Biochemist: A tyrosine sits in a loop between two helices of our target, a bacterial DUF2188 domain-containing protein. The binder is an antibody Fv, with heavy chain (HC) and light chain (LC) each numbered sequentially.

The target sequence is: MPWNKNDYPDAMKNLNKEVKEKAIEIANSLVEDGYEEGRAIPIAIDEAEKIGNTKNDEIYQLINQNDQWAIKKEGAERASKTFETKEEALKYGDELLAKKQIQLKVYKKDGALERTKKYSEK

The starting Fv is: VH: QVQLQQSGSELVRPGASVKLSCKASGYTINKGSSHWVKQRPGQGLEWIGTIYRSLGMTYYDEKFKNKATLTVDTSSSTAFMQLSSLTSEDSAVYFCTREDRYGDTNEQYYYWGQGTLVTVSA VL: QAVVTQESALTTSPGETVTLTCRSSTGAVTTSNYANWVQEKPDHFFTGLIGDTNNRLPGVPARFSGSLIGHKAALTITGAQTEDESVYFCALEDLALMVFGGGTKLTVL

The two are predicted to dock like this:
Amino acid sequence: MPWNKNDYPDAMKNLNKEVKEKAIEIANSLVEDGYEEGRAIPIAIDEAEKIGNTKNDEIYQLINQNDQWAIKKEGAERASKTFETKEEALKYGDELLAKKQIQLKVYKKDGALERTKKYSEK
Amino acid sequence: QVQLQQSGSELVRPGASVKLSCKASGYTINKGSSHWVKQRPGQGLEWIGTIYRSLGMTYYDEKFKNKATLTVDTSSSTAFMQLSSLTSEDSAVYFCTREDRYGDTNEQYYYWGQGTLVTVSA
Amino acid sequence: QAVVTQESALTTSPGETVTLTCRSSTGAVTTSNYANWVQEKPDHFFTGLIGDTNNRLPGVPARFSGSLIGHKAALTITGAQTEDESVYFCALEDLALMVFGGGTKLTVL
Repeated sequence: MPWNKNDYPDAMKNLNKEVKEKAIEIANSLVEDGYEEGRAIPIAIDEAEKIGNTKNDEIYQLINQNDQWAIKKEGAERASKTFETKEEALKYGDELLAKKQIQLKVYKKDGALERTKKYSEK
Repeated sequence: QVQLQQSGSELVRPGASVKLSCKASGYTINKGSSHWVKQRPGQGLEWIGTIYRSLGMTYYDEKFKNKATLTVDTSSSTAFMQLSSLTSEDSAVYFCTREDRYGDTNEQYYYWGQGTLVTVSA
Repeated sequence: QAVVTQESALTTSPGETVTLTCRSSTGAVTTSNYANWVQEKPDHFFTGLIGDTNNRLPGVPARFSGSLIGHKAALTITGAQTEDESVYFCALEDLALMVFGGGTKLTVL
């Protein structure tokens, strides 16, 4: 196995952890199958990114806390960012949807779920 | 010397599925890739997809990604292709190919099977 | 989608040098397209000739060579023989996705 989490191709340096680990696995397998590194590495990165982009969208919540509006990753204890108005929070949430494959659960001030926005809905 | 023996001719009805096999005999390694190719009379060759044998990772031409499913059984040195929802457009000769690579010696071997005729008839 | 284009037919004579070409609709063919050449003889008898642009596969006669010429992949037969009368296909790859050309029928008279 030529690569591992501590010693990997420079082309993989900016991949997030899960994508990088998958790319390493695929690249090692392709080299074991006799493909040169110059072929194996680009294929592995492409495949790992496709897998990462289609799985397990992160879920964010837009909630009211302490008379402020917050965007918070589901399961996190701290808000990612807070806002004075829901309109400001929605604008930030829409920017996340445009840049990442996430789901955004939008809540009313009373805590009831209003709707869930997905990447394709913006 | 590796030889590829493909399964026998198939006569099937529209809407059915068929699973073609491709067995490698002789001294074989379980590394490398297998490809599947379609040939209709007067139409030349169409690449269907590739399976990398060590990890079972697959790539398909867009035309075939909802038509073909590639698998391997490395213990028997056999590659498989399942074709689903058959129509008359699927009537063709189907070839398997096997690519064996020796990374440390840069040796490359590329074998073709004899083809399997699939006829889809009402 | 890439379209891979080959000459539909070429004619040569025994002892002559002939070159078959393989062009991509998406741009110049490079070593990153891993051009692959295969020969088809009657009754669906296929034999691999060249892998990875210029790698002559084991058992293939030395008269066959692969190269890049003028932004195309090329198969050159130096000193063609009558038994080289066949259909020749190229395949080009981009990130594991492969496309075959339409094939060149070579006649040796």

Structural biologist: That is target Tyr35, with acidic and hydrophobic residues nearby. All structures and outcomes here are computed predictions, not measurements. Each mutant is built on, and compared with, the best design so far, the incumbent.

Biochemist: What does LC Ala96Gly do, in CDR-L3?

Structural biologist: Predicted binding is weaker. The alanine rests against target Ile43, and without its methyl group the Fv has no reliable placement. That small hydrophobic contact probably matters, though glycine may also loosen the loop.

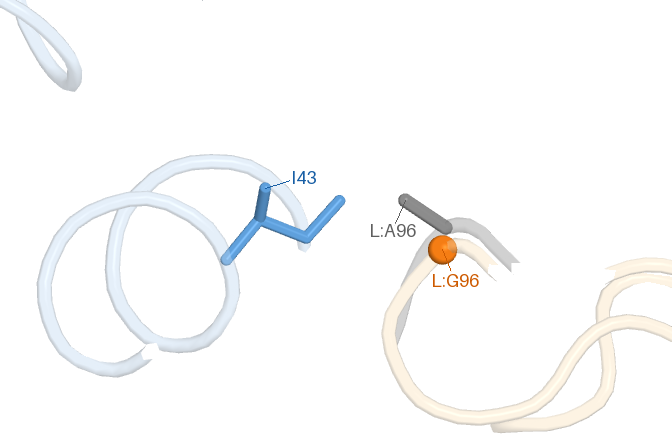
LC Ala96Gly overlaid on the incumbent's pose near target Ile43, with the old side chain gray, the new one orange and target residues blue. The close-ups each come from a single predicted structure, whose polar contacts are dashed; the text counts only contacts that most of the models share.

Biochemist: And LC Ala96Arg?

Structural biologist: Predicted affinity is about the same. Arginine trades target Ile43 for a salt bridge with Asp46, but approaches the like-charged Lys50, while HC Glu99 loses its hydrogen bond to target Tyr35. Gains and losses seem to cancel, and alanine stays.

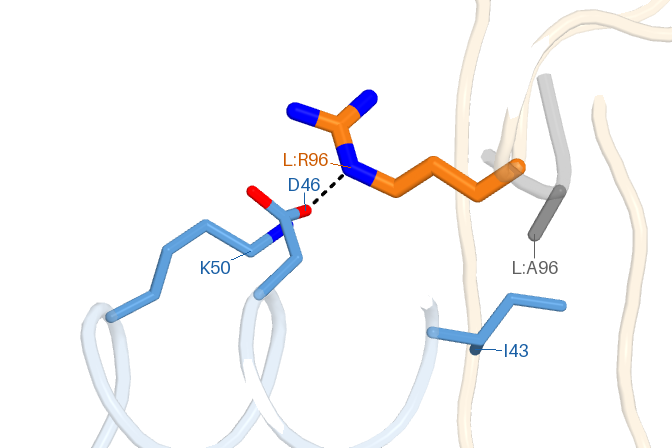
LC Ala96Arg with target Ile43, Asp46 and Lys50.

Biochemist: What about HC Tyr52Trp, in CDR-H2?

Structural biologist: Predicted binding hardly changes. Either ring lies against target Leu30 and Tyr35. Tryptophan adds a hydrogen bond to Tyr35, perhaps offset by HC Tyr59 slipping off target Ile43. We keep tyrosine.

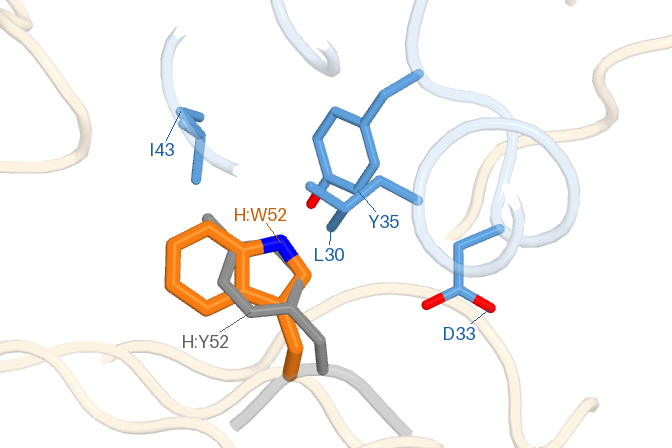
HC Tyr52Trp with target Leu30, Tyr35 and Ile43.

Biochemist: How does HC Arg101Tyr fare, in CDR-H3?

Structural biologist: It is predicted to destabilize the complex. Arginine lies along target Gly34 and Tyr35, despite the positive Arg39 nearby. Tyrosine removes that repulsion yet yields no dependable pose, so a flexible side chain may fit here better than a rigid ring.

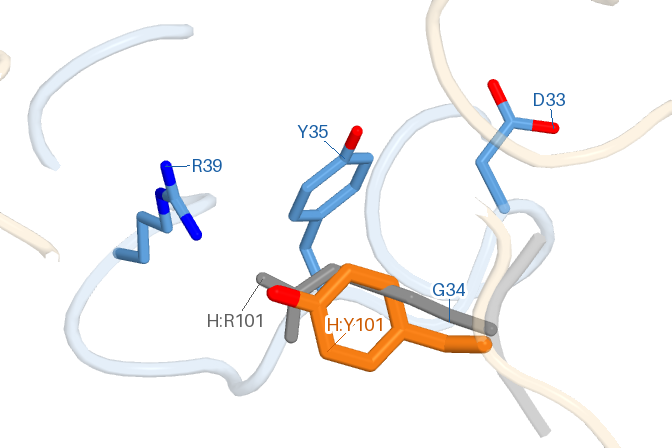
HC Arg101Tyr overlaid on the incumbent's pose near target Gly34, Tyr35 and Arg39.

Biochemist: And HC Tyr59Trp, in CDR-H2?

Structural biologist: Predicted affinity is far lower. The tyrosine contacts target Ile43 and Glu47 and hydrogen-bonds to the latter, whereas the mutant's docking is uncertain. Tryptophan lacks the hydroxyl and is probably too broad for this spot on the helix.

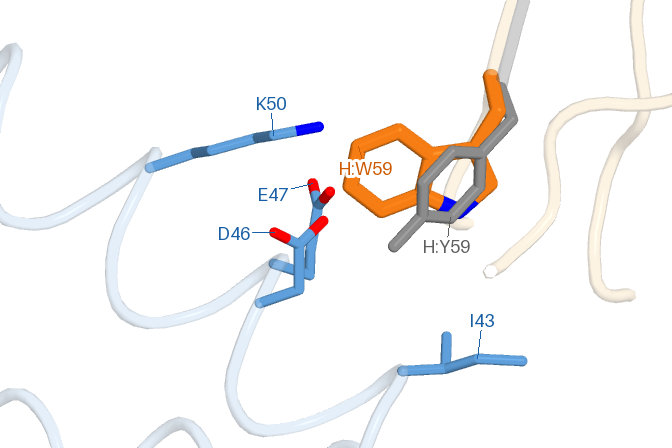
HC Tyr59Trp overlaid on the incumbent's pose near target Ile43, Asp46 and Glu47.

Biochemist: What happens with HC Lys31Glu, in CDR-H1?

Structural biologist: Predicted binding weakens. Lysine only grazes target Glu32 and Asp33, but charges act at a distance. Glutamate presumably repels those acids, and no trustworthy arrangement emerges.

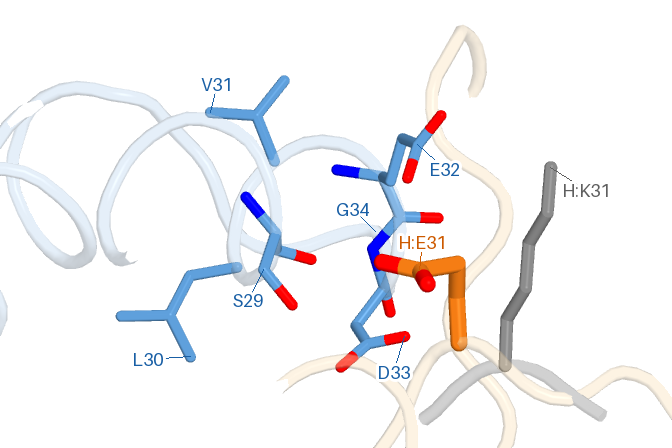
HC Lys31Glu overlaid on the incumbent's pose near target Glu32 and Asp33.

Biochemist: And next door, HC Gly32Val?

Structural biologist: The substitution is predicted to destabilize the complex. Glycine just brushes target Asp33 and Tyr35, and with valine the Fv cannot be placed with confidence. A branched side chain may crowd the site or strain the loop.

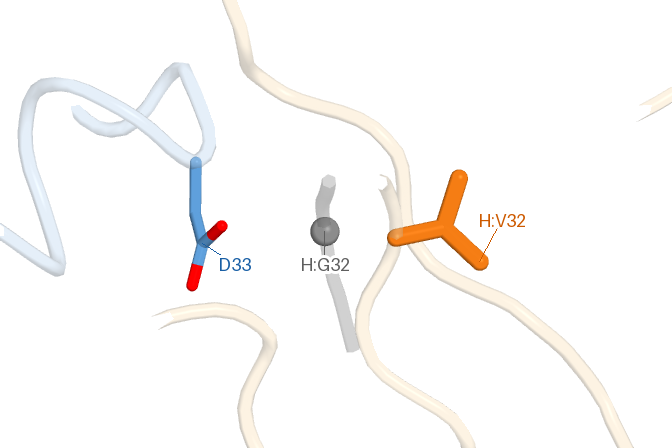
HC Gly32Val overlaid on the incumbent's pose near target Asp33.

Biochemist: What about HC Ser33Ala, in the same loop?

Structural biologist: Predicted binding is stronger, making this the incumbent. Serine hydrogen-bonds to target Tyr35, and alanine still does so through its backbone. The hydroxyl thus seems dispensable, and a methyl group may be easier to bury beside the ring.

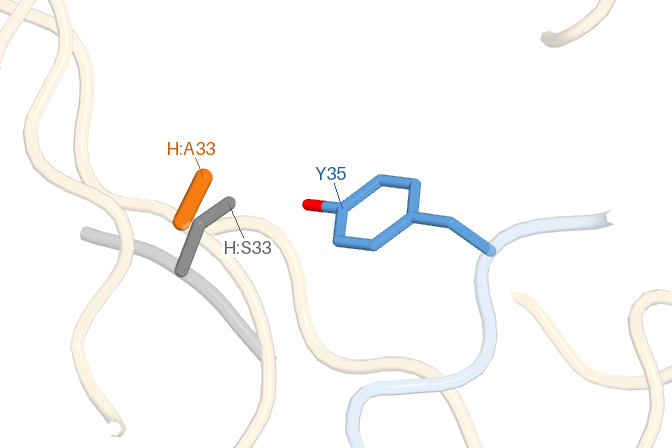
HC Ser33Ala with target Tyr35.

Biochemist: How about LC Leu95Glu, in CDR-L3?

Structural biologist: Predicted affinity falls sharply. Leucine leans on target Pro42 and Asp46, while the mutant finds no convincing pose. Glutamate likely gives up hydrophobic contact with the proline and repels the aspartate.

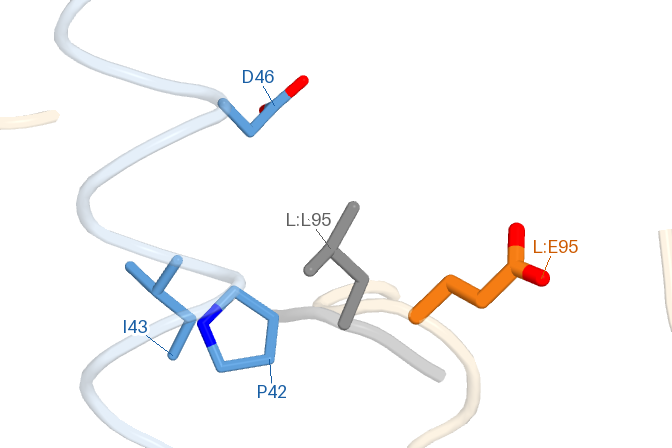
LC Leu95Glu with target Pro42, Ile43 and Asp46.

Biochemist: And LC Leu95Phe?

Structural biologist: Predicted affinity is essentially unchanged. Phenylalanine covers the same target Pro42 and Asp46, suggesting that either nonpolar shape serves. Elsewhere HC Met57 reaches target Ile43, but HC Tyr59 loses its hydrogen bond to target Glu47 and HC Arg101 leaves target Gly34. Leucine remains.

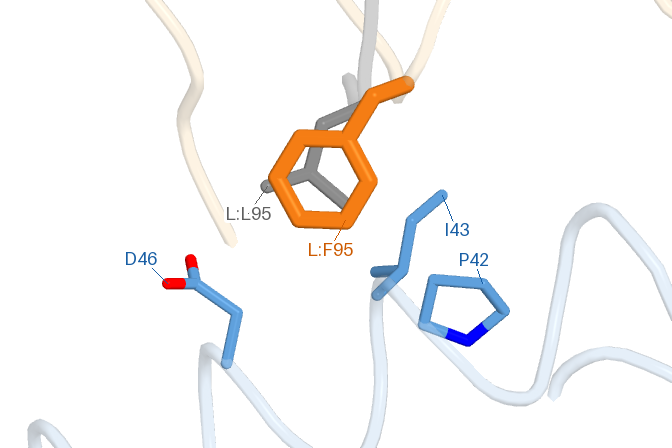
LC Leu95Phe with target Pro42, Ile43 and Asp46.

Biochemist: What does HC Gly103Pro do, in CDR-H3?

Structural biologist: It is predicted to stabilize the complex, and is carried forward. Glycine scarcely meets target Gly34, whereas proline settles against Asp33. HC Arg101 also switches from packing against target Gly34 to hydrogen-bonding with its backbone. Proline may stiffen the loop in a shape that suits the site.

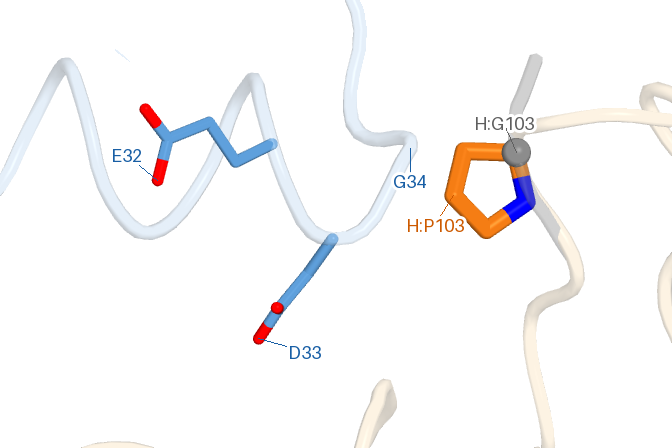
HC Gly103Pro with target Glu32, Asp33 and Gly34, the previous Fv overlaid on the new pose.

Biochemist: And HC Met57Ile, in CDR-H2?

Structural biologist: Predicted affinity is higher, so this becomes the incumbent. Methionine touches target Ile26, Leu30 and Glu47; isoleucine keeps Glu47 and trades the others for Ile43. HC Tyr52 likewise moves from target Leu30 to Ile43, HC Tyr59 gains target Asp46, and the HC Thr58 backbone hydrogen-bonds to target Lys50. The compact, branched side chain seems to reseat the loop along that helix.

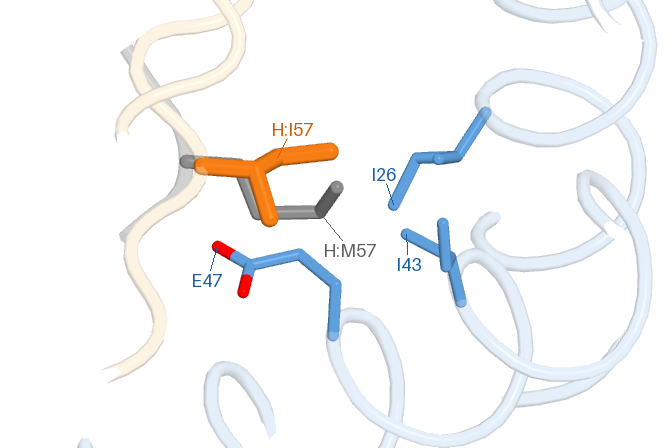
HC Met57Ile with target Ile26, Ile43 and Glu47, the previous Fv overlaid on the new pose.

Biochemist: What about LC Tyr34Gly, in CDR-L1?

Structural biologist: Predicted binding is much weaker. Tyrosine hydrogen-bonds to target Glu36 and packs against both it and Arg39, which glycine hardly reaches. LC Thr31 and Ser32 pick up hydrogen bonds to target Glu36, but apparently cannot replace the ring. The bond from HC Thr58 to target Lys50 also disappears.

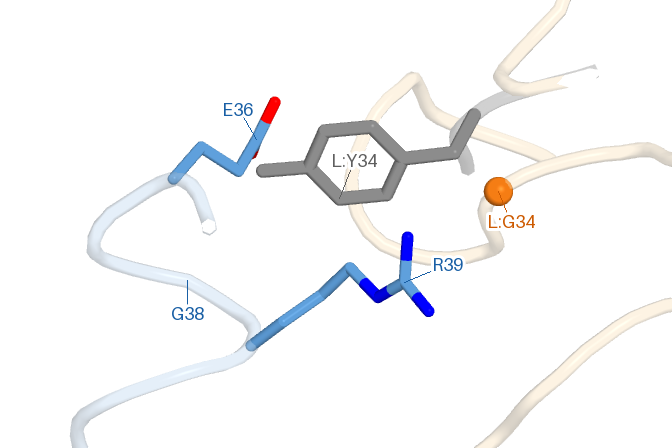
LC Tyr34Gly with target Glu36, Gly38 and Arg39.

Biochemist: How does HC Ser54Tyr fare, in CDR-H2?

Structural biologist: It is predicted to destabilize the complex severely. Serine hydrogen-bonds to target Asp33, and the mutant has no well-defined docking. Tyrosine's hydroxyl sits much farther out, so the ring probably cannot fit while preserving that bond.

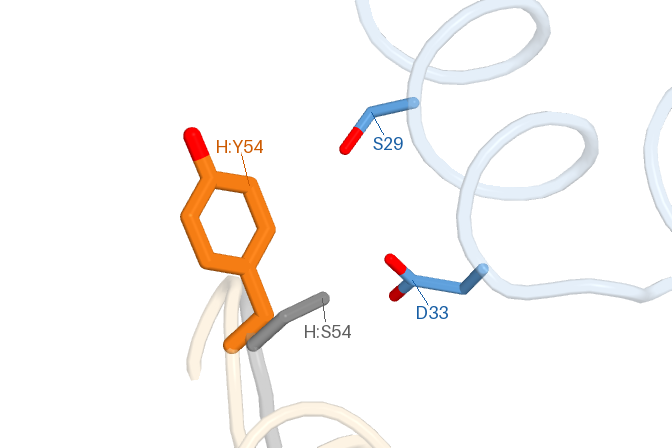
HC Ser54Tyr overlaid on the incumbent's pose near target Ser29 and Asp33.

Biochemist: And HC Ile57Leu?

Structural biologist: Predicted affinity is lower. Leucine keeps target Glu47 but loses Ile43. HC Tyr52 returns from target Ile43 to Leu30, HC Thr58 releases target Lys50, and HC Tyr59 trades target Asp46 for a hydrogen bond to the Ile43 backbone. Since isoleucine outdoes both its isomer and methionine, branching close to the backbone seems to matter.

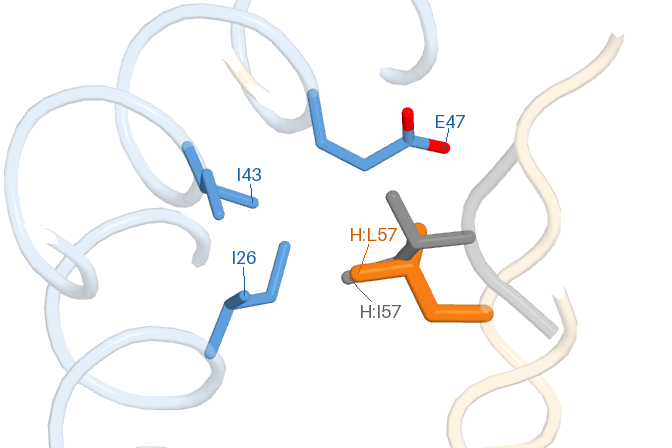
HC Ile57Leu with target Ile26, Ile43 and Glu47.

Biochemist: What does HC Asn30Asp do, in CDR-H1?

Structural biologist: Predicted binding stays about level. Neither residue makes lasting contact with the target, which may be why the added charge is tolerated. Asparagine stays.

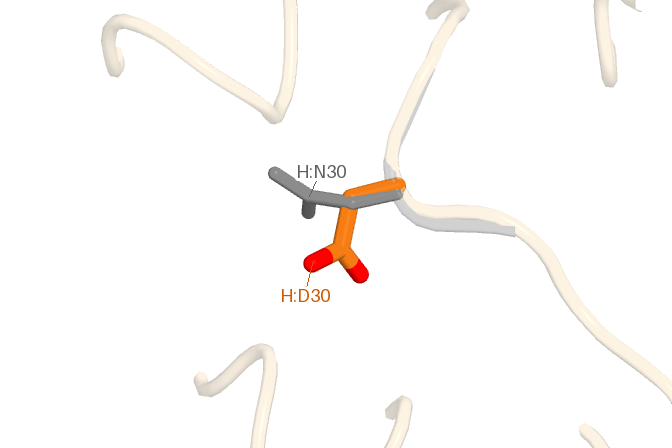
HC Asn30Asp, with no target residue close enough to draw.

Biochemist: And HC Gln108Val, in CDR-H3?

Structural biologist: There is no appreciable change in predicted affinity. Neither side chain consistently reaches the target, so polarity here seems unimportant, and the incumbent stands.

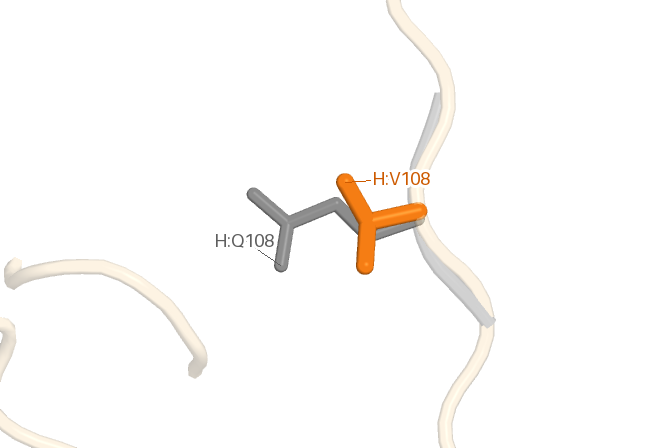
HC Gln108Val, with no target residue close enough to draw.

Biochemist: Which design comes out best overall?

Structural biologist: The one combining HC Ser33Ala, Gly103Pro and Met57Ile with the original LC. Its predicted binding is far stronger than at the start, and its interface is modelled with confidence.

Its sequence is: VH: QVQLQQSGSELVRPGASVKLSCKASGYTINKGASHWVKQRPGQGLEWIGTIYRSLGITYYDEKFKNKATLTVDTSSSTAFMQLSSLTSEDSAVYFCTREDRYPDTNEQYYYWGQGTLVTVSA VL: QAVVTQESALTTSPGETVTLTCRSSTGAVTTSNYANWVQEKPDHFFTGLIGDTNNRLPGVPARFSGSLIGHKAALTITGAQTEDESVYFCALEDLALMVFGGGTKLTVL

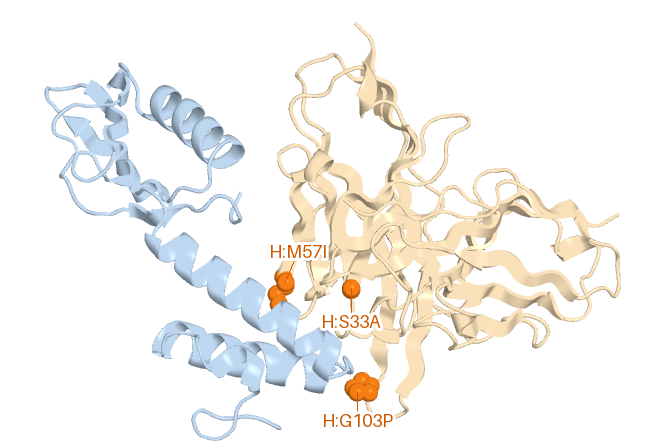
The final complex, with the target pale blue, the Fv pale orange and side chains that differ from the start as orange spheres.

Biochemist: So what does this target want from a binder?

Structural biologist: The predictions favor enclosing target Tyr35 with a small HC Ala33, an aromatic at HC 52, a hydrogen-bonding HC Glu99 and a flexible HC Arg101. Target Asp33 suits a short hydrogen-bond donor, HC Ser54, with HC Lys31 and Pro103 alongside. Target Ile43 gathers nonpolar surfaces from HC Tyr52, Ile57 and Tyr59 and LC Ala96, and LC 95 does best uncharged and hydrophobic. Target Glu36 and Arg39 favor the ring of LC Tyr34, while Arg39 also forms salt bridges with LC Asp52 and Glu93.

They disfavor acids facing the target's acids, as at HC 31 and LC 95, bulkier side chains at HC 32, 54 and 59, tyrosine at HC 101, leucine at HC 57, and glycine at LC 34 or 96.